The target is a GGDEF domain-containing protein from Bacillales, and the sequence shown may be just one domain of it.

Target sequence: MPFTVILVDIEFFKKVNDTYGHHNGDQLLMHVIKVCQTQLKEGMLFTRYGGEEFVLALKGRTGLEGEELANQLRRHVEARPLITTEGVISVTLSSGVAEATKATEETLYQLLNKADQALYSAKREGRNQVRVYSEIIYLTNLN

The site centres on a hydrophobic strand surface formed by the target's F3, L45, F46, T47, V55 and A57. Around it lie M30, I33 and Q37 on one helix, L108 and Y109 on another, the N-terminal M1, and the positively charged K59.

The starting design is a 75-residue minibinder: DEEKLKKLFIEYMDLLLREADVEDEEEDEEAKEELKEIKKAMKEVKKKMKKVAKEMKDKGLTVLPESGNKNFLDQ

Folding the sequences together gives this model.
Amino acid sequence: MPFTVILVDIEFFKKVNDTYGHHNGDQLLMHVIKVCQTQLKEGMLFTRYGGEEFVLALKGRTGLEGEELANQLRRHVEARPLITTEGVISVTLSSGVAEATKATEETLYQLLNKADQALYSAKREGRNQVRVYSEIIYLTNLN
Amino acid sequence: DEEKLKKLFIEYMDLLLREADVEDEEEDEEAKEELKEIKKAMKEVKKKMKKVAKEMKDKGLTVLPESGNKNFLDQ
């Protein structure tokens, strides 16, 4: 059965805290969680992984299905700014997707590391996008 | 204990990964037994997570939503 993880990062969250204070930053965090939750189906594990990072675990989903979901989340968050008494706060998401290999020795830590590499690529390549980890990409970089 | 709860979430995710691997071997009797043990372990980890979450709430600490459209730990 396929198994996919997604690492999600809220872009420029520190700037939101610096500009609008930690109260509005916390409100934004809860807003993003709510928006993402409306798009999830039964059996999808979704949890906070760090201060501005979330992880999804998708048992029975491929990396392609994970990419589709990650883009769905990204579009919904971008379309739904948080409205506060102090202003309208907009943020975007970057995501890294990795599908577990059929190799029997891949650990969760190795899988999450692949997703983190993909997330790093999404950030370097313009943010507000989803990248899927691929072994083929690494072979082409060995010129 | 937020760190303890996070470690238990990681353990639960690892069990989900192992469950997905074993479910491909549906007709293997050893795989069926392993799947039962994995599901049993997941239930025990969820019990531990509920206990830690309750302890945090009793101390006045906030426990954030963890899955889906309902609280994973409130079931």

Its first helix lies across the site, presenting F9, I10, M13, L16 and L17 to the hydrophobic surface and E19 and E23 to the target's K59. A short binder strand near the C-terminus hydrogen-bonds to the backbone of the target's F46. Each round makes substitutions in the parent, the best binder design so far. All structures and outcomes here, whether gains, losses or ties, are estimated by computation and not measured.

## Round 1: V52I + P65V

V52, in the binder's second helix, has no lasting target contact, and P65, in its strand, only grazes the target's Q37. The variant is expected to bind about as well as the parent, which is kept. I52 is no more engaged than valine was. V65 rests against the target's L40, but binder L64 trades the target's R48 for L45, suggesting rearrangement without net gain.

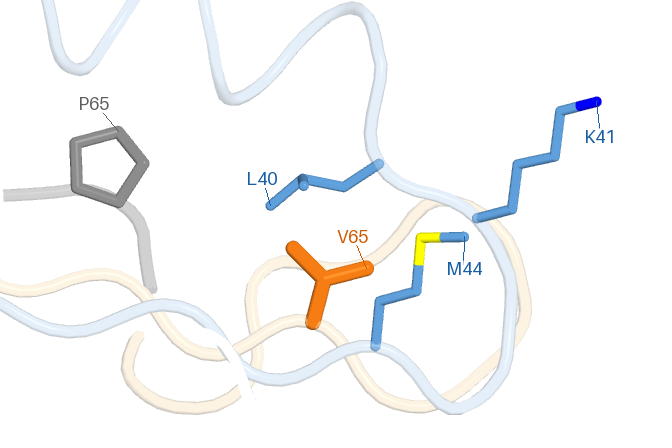
P65V near target L40, K41 and M44, with the old binder laid onto the new pose; in close-ups the old side chain is gray, the new one orange and target residues blue. In every panel, a dashed line is a polar contact in that particular model; some don't hold up in repeat predictions, and the text doesn't count them.

## Round 2: L16F

L16, in the first helix, lies against the target's F3 and L45. With phenylalanine here, predicted binding is essentially unchanged, and the parent stays. The ring keeps those contacts and also reaches the target's A57 and K59. There seems to be room for an aromatic group, though filling it is not enough.

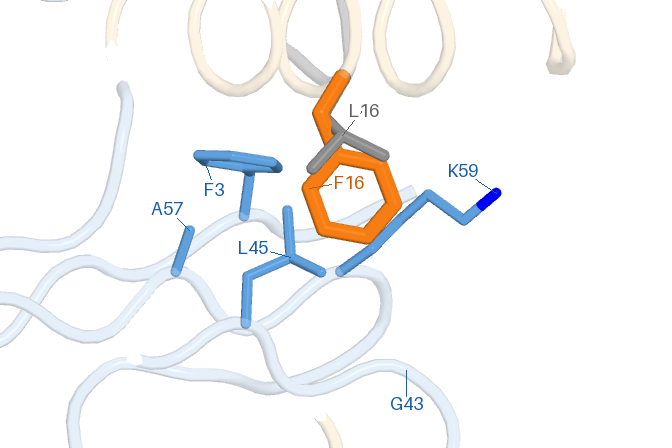
L16F with target F3, G43, L45, A57 and K59.

## Round 3: L16P + G68L

L16 again gives up its place against the target's F3 and L45, while G68, in the loop after the binder's strand, lightly brushes the target's Q37, L40 and M44. A far weaker binder is expected, and both substitutions are dropped. The variant cannot be placed reliably on the target. Proline may disrupt the helix, and leucine may crowd a turn suited to glycine; either could be responsible.

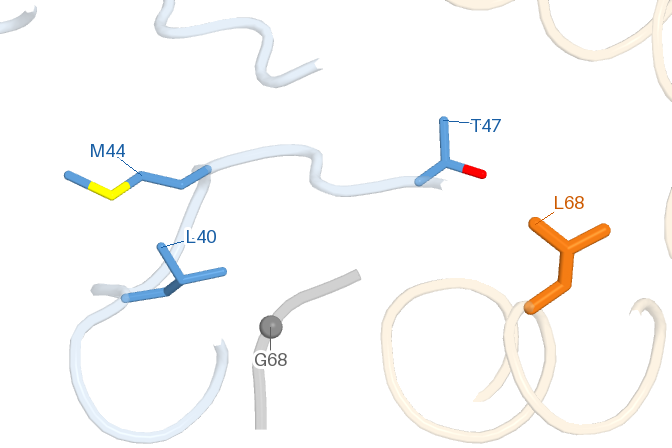
G68L near target L40, M44 and T47, with the variant laid onto the earlier design's pose.

## Round 4: E23S

E23, at the end of the first helix, touches the target's M1 and forms a salt bridge with its K59. The variant is expected to be neither stronger nor weaker, so the parent remains. Serine loses the bridge and hardly reaches M1. This ion pair appears dispensable, perhaps because binder E19 still pairs with the same lysine.

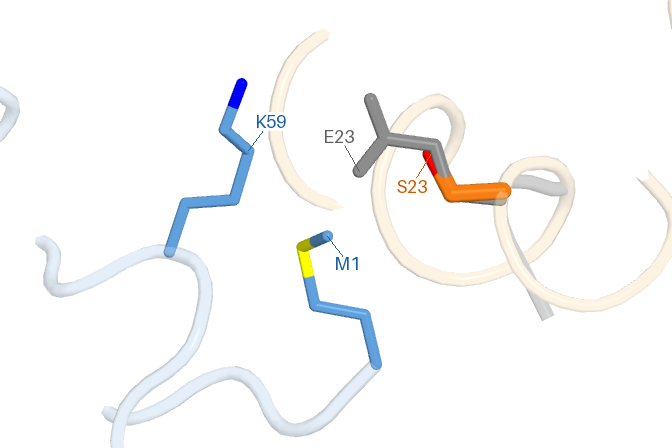
E23S with target M1 and K59.

## Round 5: E19D + P65V

E19 lies along the target's K59 and forms a salt bridge with it, while P65 has only its glancing contact with the target's Q37. This variant is expected to be a stronger binder and becomes the parent.

D19 keeps the bridge with a shorter side chain, and V65 now meets the target's T47. Binder L16 shifts from the target's L45 toward K59. Valine suits a strand, and a shorter acid has less flexibility to lose on binding. Since P65V brought no gain alongside V52I, the aspartate or the combination may matter, but neither substitution is tested alone.

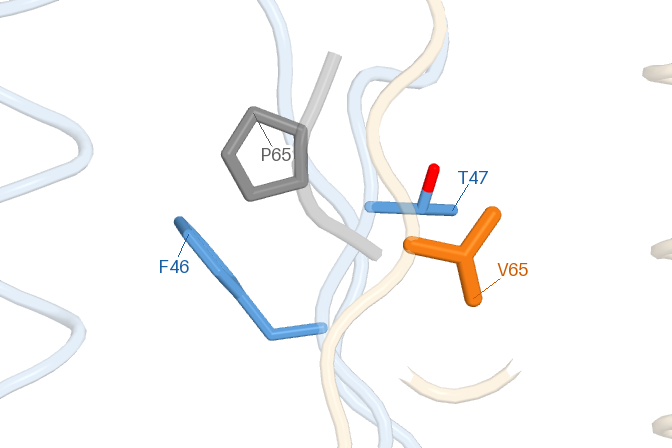
P65V near target F46 and T47, with the old binder laid onto the new pose.

## Round 6: A20R

A20, in the first helix, sits against the target's F3 and makes a backbone hydrogen bond with its M1. Arginine is expected to give a far weaker binder and is discarded. R20 touches both residues, but the backbone bond disappears, as do binder D24's hydrogen bond and packing with M1. A long side chain probably displaces the target's N-terminus, which alanine allows to come close.

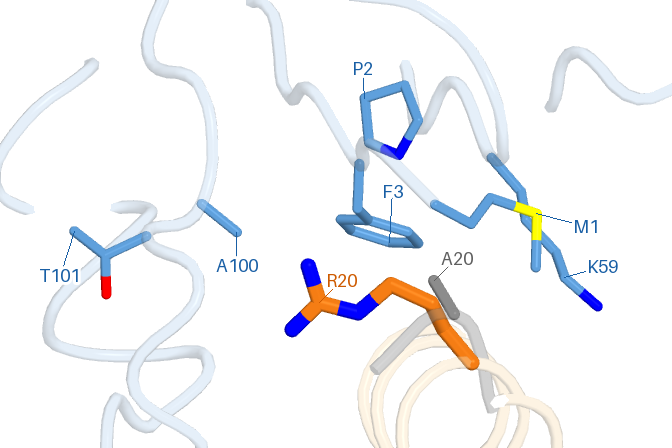
A20R with target M1, P2, F3, K59, A100 and T101.

## Round 7: I10L + S67I

I10, in the first helix, contacts the target's Y49 and L108. S67, in the strand, skims the target's G43, M44 and L45. The prediction is for a probably weaker binder, and the parent is retained. L10 keeps the same partners, I67 settles against L45, and binder L64 gains the target's M30. These added hydrophobic contacts do not explain the apparent loss.

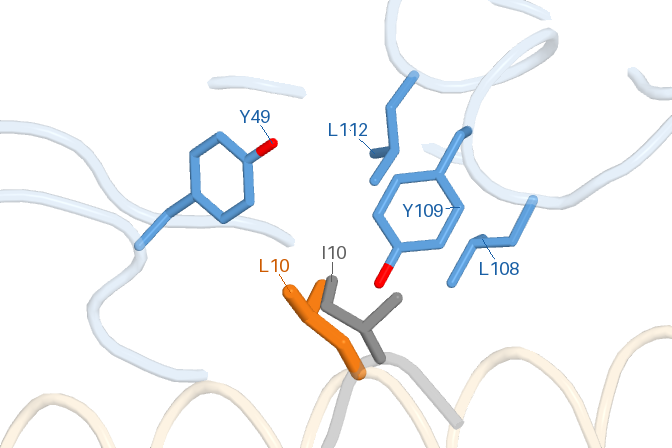
I10L with target Y49, L108, Y109 and L112.

## Round 8: V65T + S67D

Both positions lie in the binder's strand, where V65 rests on the target's T47 and S67 lightly touches its G43, M44 and L45. The pair is expected to make a weaker binder and is not kept. T65 leaves T47, D67 has no persistent partner, and binder L64 loses the target's I33. More polar side chains may seat the strand less well on this largely hydrophobic surface.

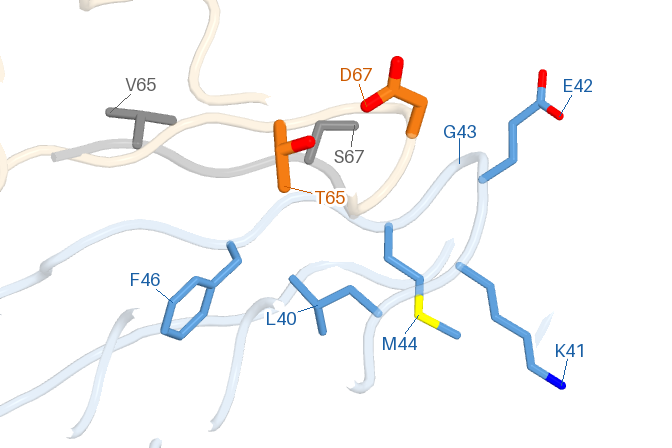
V65T + S67D near target L40, K41, E42, G43, M44 and F46, with the old binder laid onto the new pose.

## Round 9: E66F

E66, in the strand, hydrogen-bonds to the target's Q37, lies against Q37 and F46, and pairs with the F46 backbone. With phenylalanine, the design is expected to be a stronger binder, and it becomes the parent.

F66 gives up the hydrogen bond to Q37 but keeps the packing and backbone pairing, and extends to the target's I33. Binder L64 gains the target's M30 and R48, and binder L16 regains L45. The likely reason is that a ring suits the greasy patch between the target's helix and strand better than a carboxylate, which is costly to strip of water.

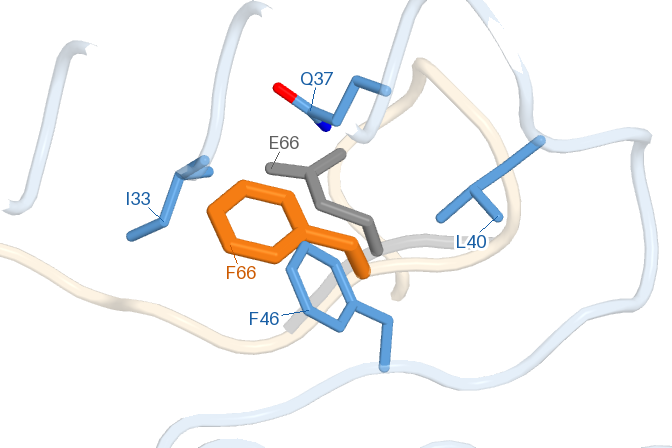
E66F with target I33, Q37, L40 and F46.

## Round 10: L17I + G68D

L17, in the first helix, touches the target's F3, T107 and L108. G68 now hydrogen-bonds through its backbone to the target's Q37 and M44. The expected result is a far weaker binder, so the parent stands.

I17 loses T107. D68 abandons both of glycine's bonds and moves to the target's K41 and E42, bonding to the E42 backbone but placing like charges together. Binder S67 also loses a hydrogen bond to the target's G43. Together with round 3, this suggests that the turn needs glycine, although both rounds include another substitution.

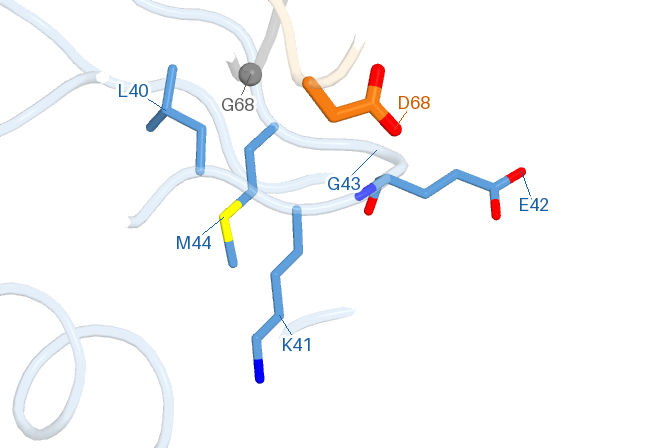
G68D with target L40, K41, E42, G43 and M44.

## Round 11: I10L + L16Y

In the first helix, I10 contacts the target's Y49, L108 and Y109, and L16 contacts its F3, L45 and K59. A stronger binder is expected, and both substitutions pass into the new parent.

L10 keeps Y49 and L108 but leaves Y109. Y16 retains leucine's partners and adds a hydrogen bond to the backbone of the target's G43. A hydroxyl could help by reaching the polar rim of the hydrophobic patch, which phenylalanine cannot bond to, but its contribution is not separated from that of I10L.

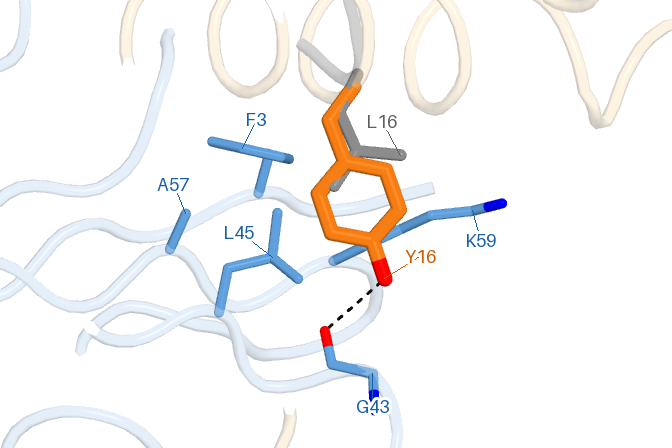
L16Y with target F3, G43, L45, A57 and K59.

## Round 12: Y16F + A20L

Y16 lies against the target's F3, L45 and K59 and bonds to G43, while A20 touches the target's F3 and bonds to M1. This variant is expected to be a far weaker binder and is set aside. F16 keeps the packing without the hydrogen bond. L20 touches M1, F3 and K59 but loses the backbone bond, and binder M13 leaves the target's V55. The resemblance to A20R points toward crowding at position 20, though the missing hydroxyl may contribute.

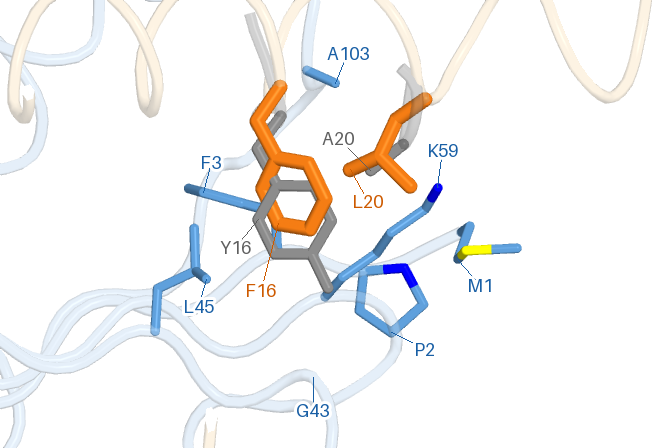
Y16F + A20L with target M1, P2, F3, G43, L45, K59 and A103.

## Round 13: K6R + D21I

K6, early in the first helix, rests on the target's Y49 and hydrogen-bonds to its backbone. D21, further along, has no regular target partner. Predicted binding stays about level, leaving the parent in place. R6 keeps the packing without the bond, I21 remains unengaged, and binder E2 gains a salt bridge with the target's R48. These peripheral changes may offset one another or simply matter little.

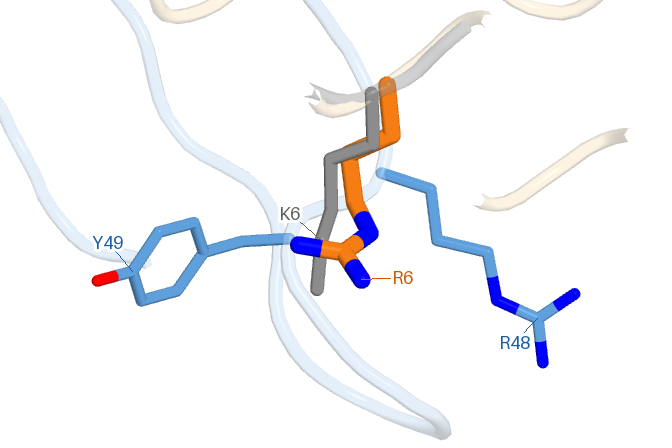
K6R with target R48 and Y49.

## Round 14: D19P + N69S

D19 forms a salt bridge with the target's K59, and N69, in the loop after the strand, lies against the target's Q37. The pair is expected to yield a far weaker binder and is not carried forward. Both new residues make only faint contact. Binder E23 also loses its bridge to K59, and A20 loses the target's F3 and its bond to M1. Damage spreading along the helix fits a distortion by proline, although N69S may add to it.

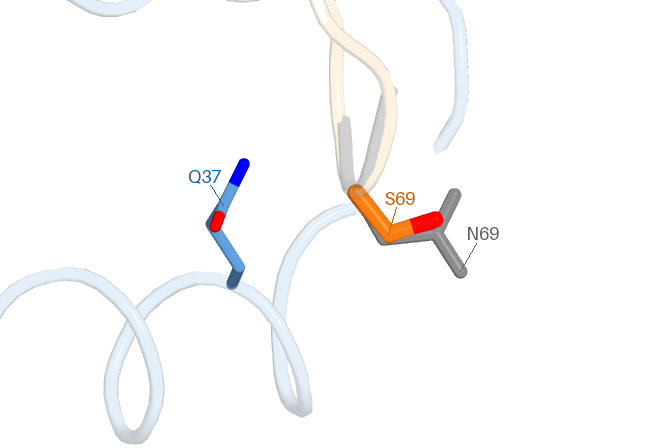
N69S with target Q37.

## Round 15: Y16A + F66Y

Y16 spans the target's F3, L45 and K59 and bonds to G43; F66 covers the target's I33, Q37 and F46. The variant is expected to be a comparable binder, and the parent is unchanged. Y66 preserves phenylalanine's contacts, A16 keeps only F3, and binder L17 gains the target's L108. The contacts do not explain why losing so much side chain costs so little. Unless other changes compensate, Y16 and its hydrogen bond are less important than they look.

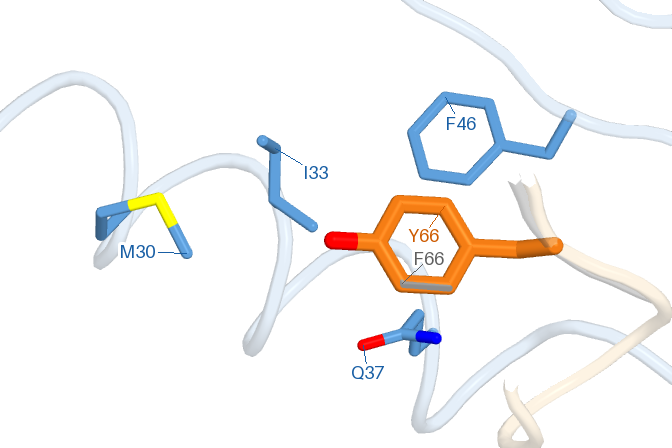
F66Y with target M30, I33, Q37 and F46.

## Round 16: L17T + D19Y

In the first helix, L17 touches the target's F3 and D19 pairs with its K59. Together the substitutions are expected to give a weaker binder, and neither is adopted. T17 still reaches F3, but Y19 forms no salt bridge and scarcely meets K59. The lost ion pair is a plausible cause, as is threonine's smaller hydrophobic surface and poorer fit to a helix.

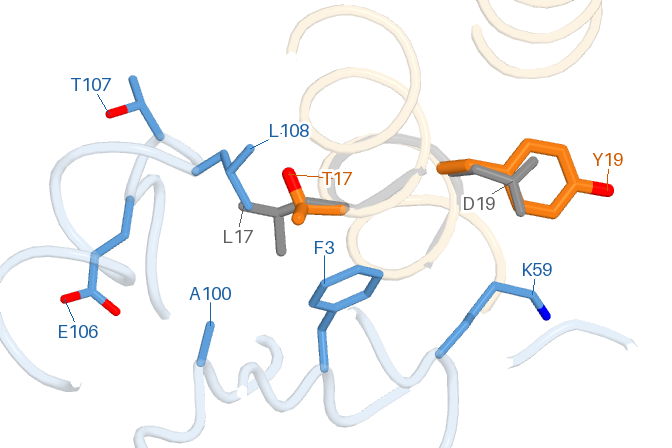
L17T + D19Y with target F3, K59, A100, E106, T107 and L108.

## Round 17: D24S + S67P

D24, just beyond the first helix, touches the target's M1 and hydrogen-bonds to its backbone. S67 bonds to the backbone of the target's G43. A far weaker binder is expected here, and the parent is kept. Both bonds vanish, leaving only marginal contacts. Binder A20 also loses its bond to M1, while L10 and M13 leave the target's L108 and L45, respectively. Loosening the helix end and the strand together probably unsettles the whole interface.

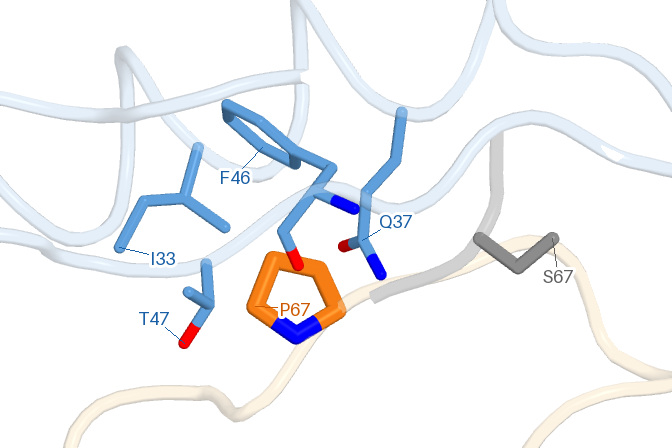
S67P near target I33, Q37, F46 and T47, with the old binder laid onto the new pose.

## Round 18: K6R

K6 lies on the target's Y49 and bonds to its backbone. Arginine alone is expected to give an equally strong binder, and lysine is retained. R6 stays against Y49 and bonds to the backbone of the target's R48 instead. As in round 13, either long, basic side chain seems to serve.

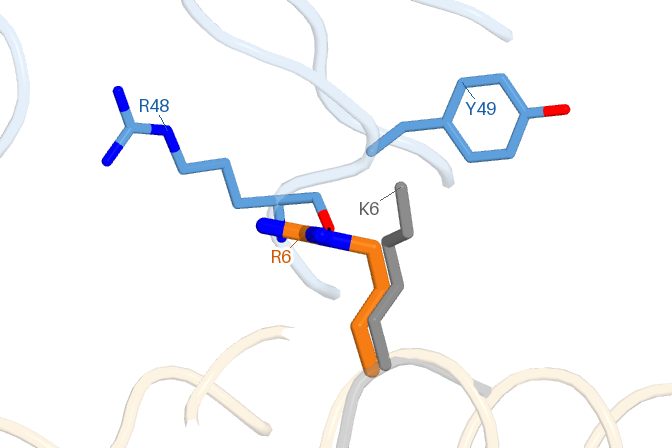
K6R with target R48 and Y49.

## The final design

The best design is the parent from round 11, carrying I10L + L16Y + E19D + P65V + E66F. It is expected to be a far stronger binder than the start, and its interface is predicted with confidence.

Final sequence: DEEKLKKLFLEYMDLYLRDADVEDEEEDEEAKEELKEIKKAMKEVKKKMKKVAKEMKDKGLTVLVFSGNKNFLDQ

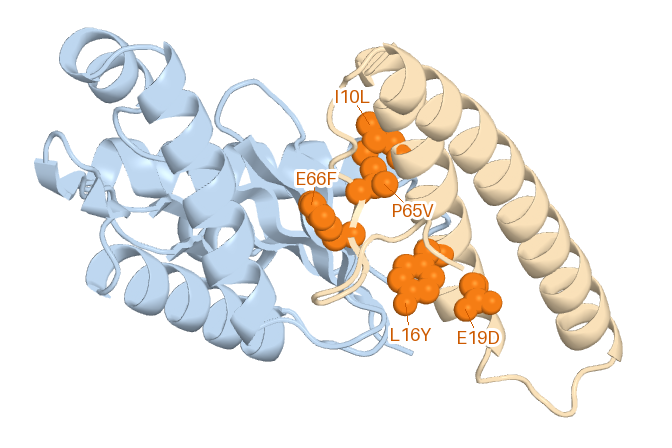
The whole final complex, with the target pale blue, the binder pale orange and the side chains that differ from the start as orange spheres.

## What the target wants

The predictions favor a hydrophobic helix face, with binder F9, L10, M13 and L17 covering the target's F3, L45, T47, V55, A57, Y49 and L108, although F9 and M13 are never varied. They also favor a strand paired with the target's F46 and carrying an aromatic ring at binder position 66 against the target's I33, Q37 and F46. That ring is the only gain traced to a single substitution.

Close approaches appear to need small residues: alanine at binder position 20 beside the target's M1 and, on evidence from paired substitutions, serine at 67 and glycine at 68. The favored design also has aspartate at 19 facing the target's K59, aspartate at 24 holding its M1, and valine at 65. Binder position 16 accepts several sizes, with tyrosine in the best design, while 6 and 23 tolerate the changes tried.

The predictions argue against bulk at binder positions 20 and 68 and, less directly, against proline within the binding helix or at 67, acids at 67 or 68, and β-branched residues at 17. Extra side-chain contact is not favored when it comes at the cost of the backbone hydrogen bonds at the helix end and around the strand.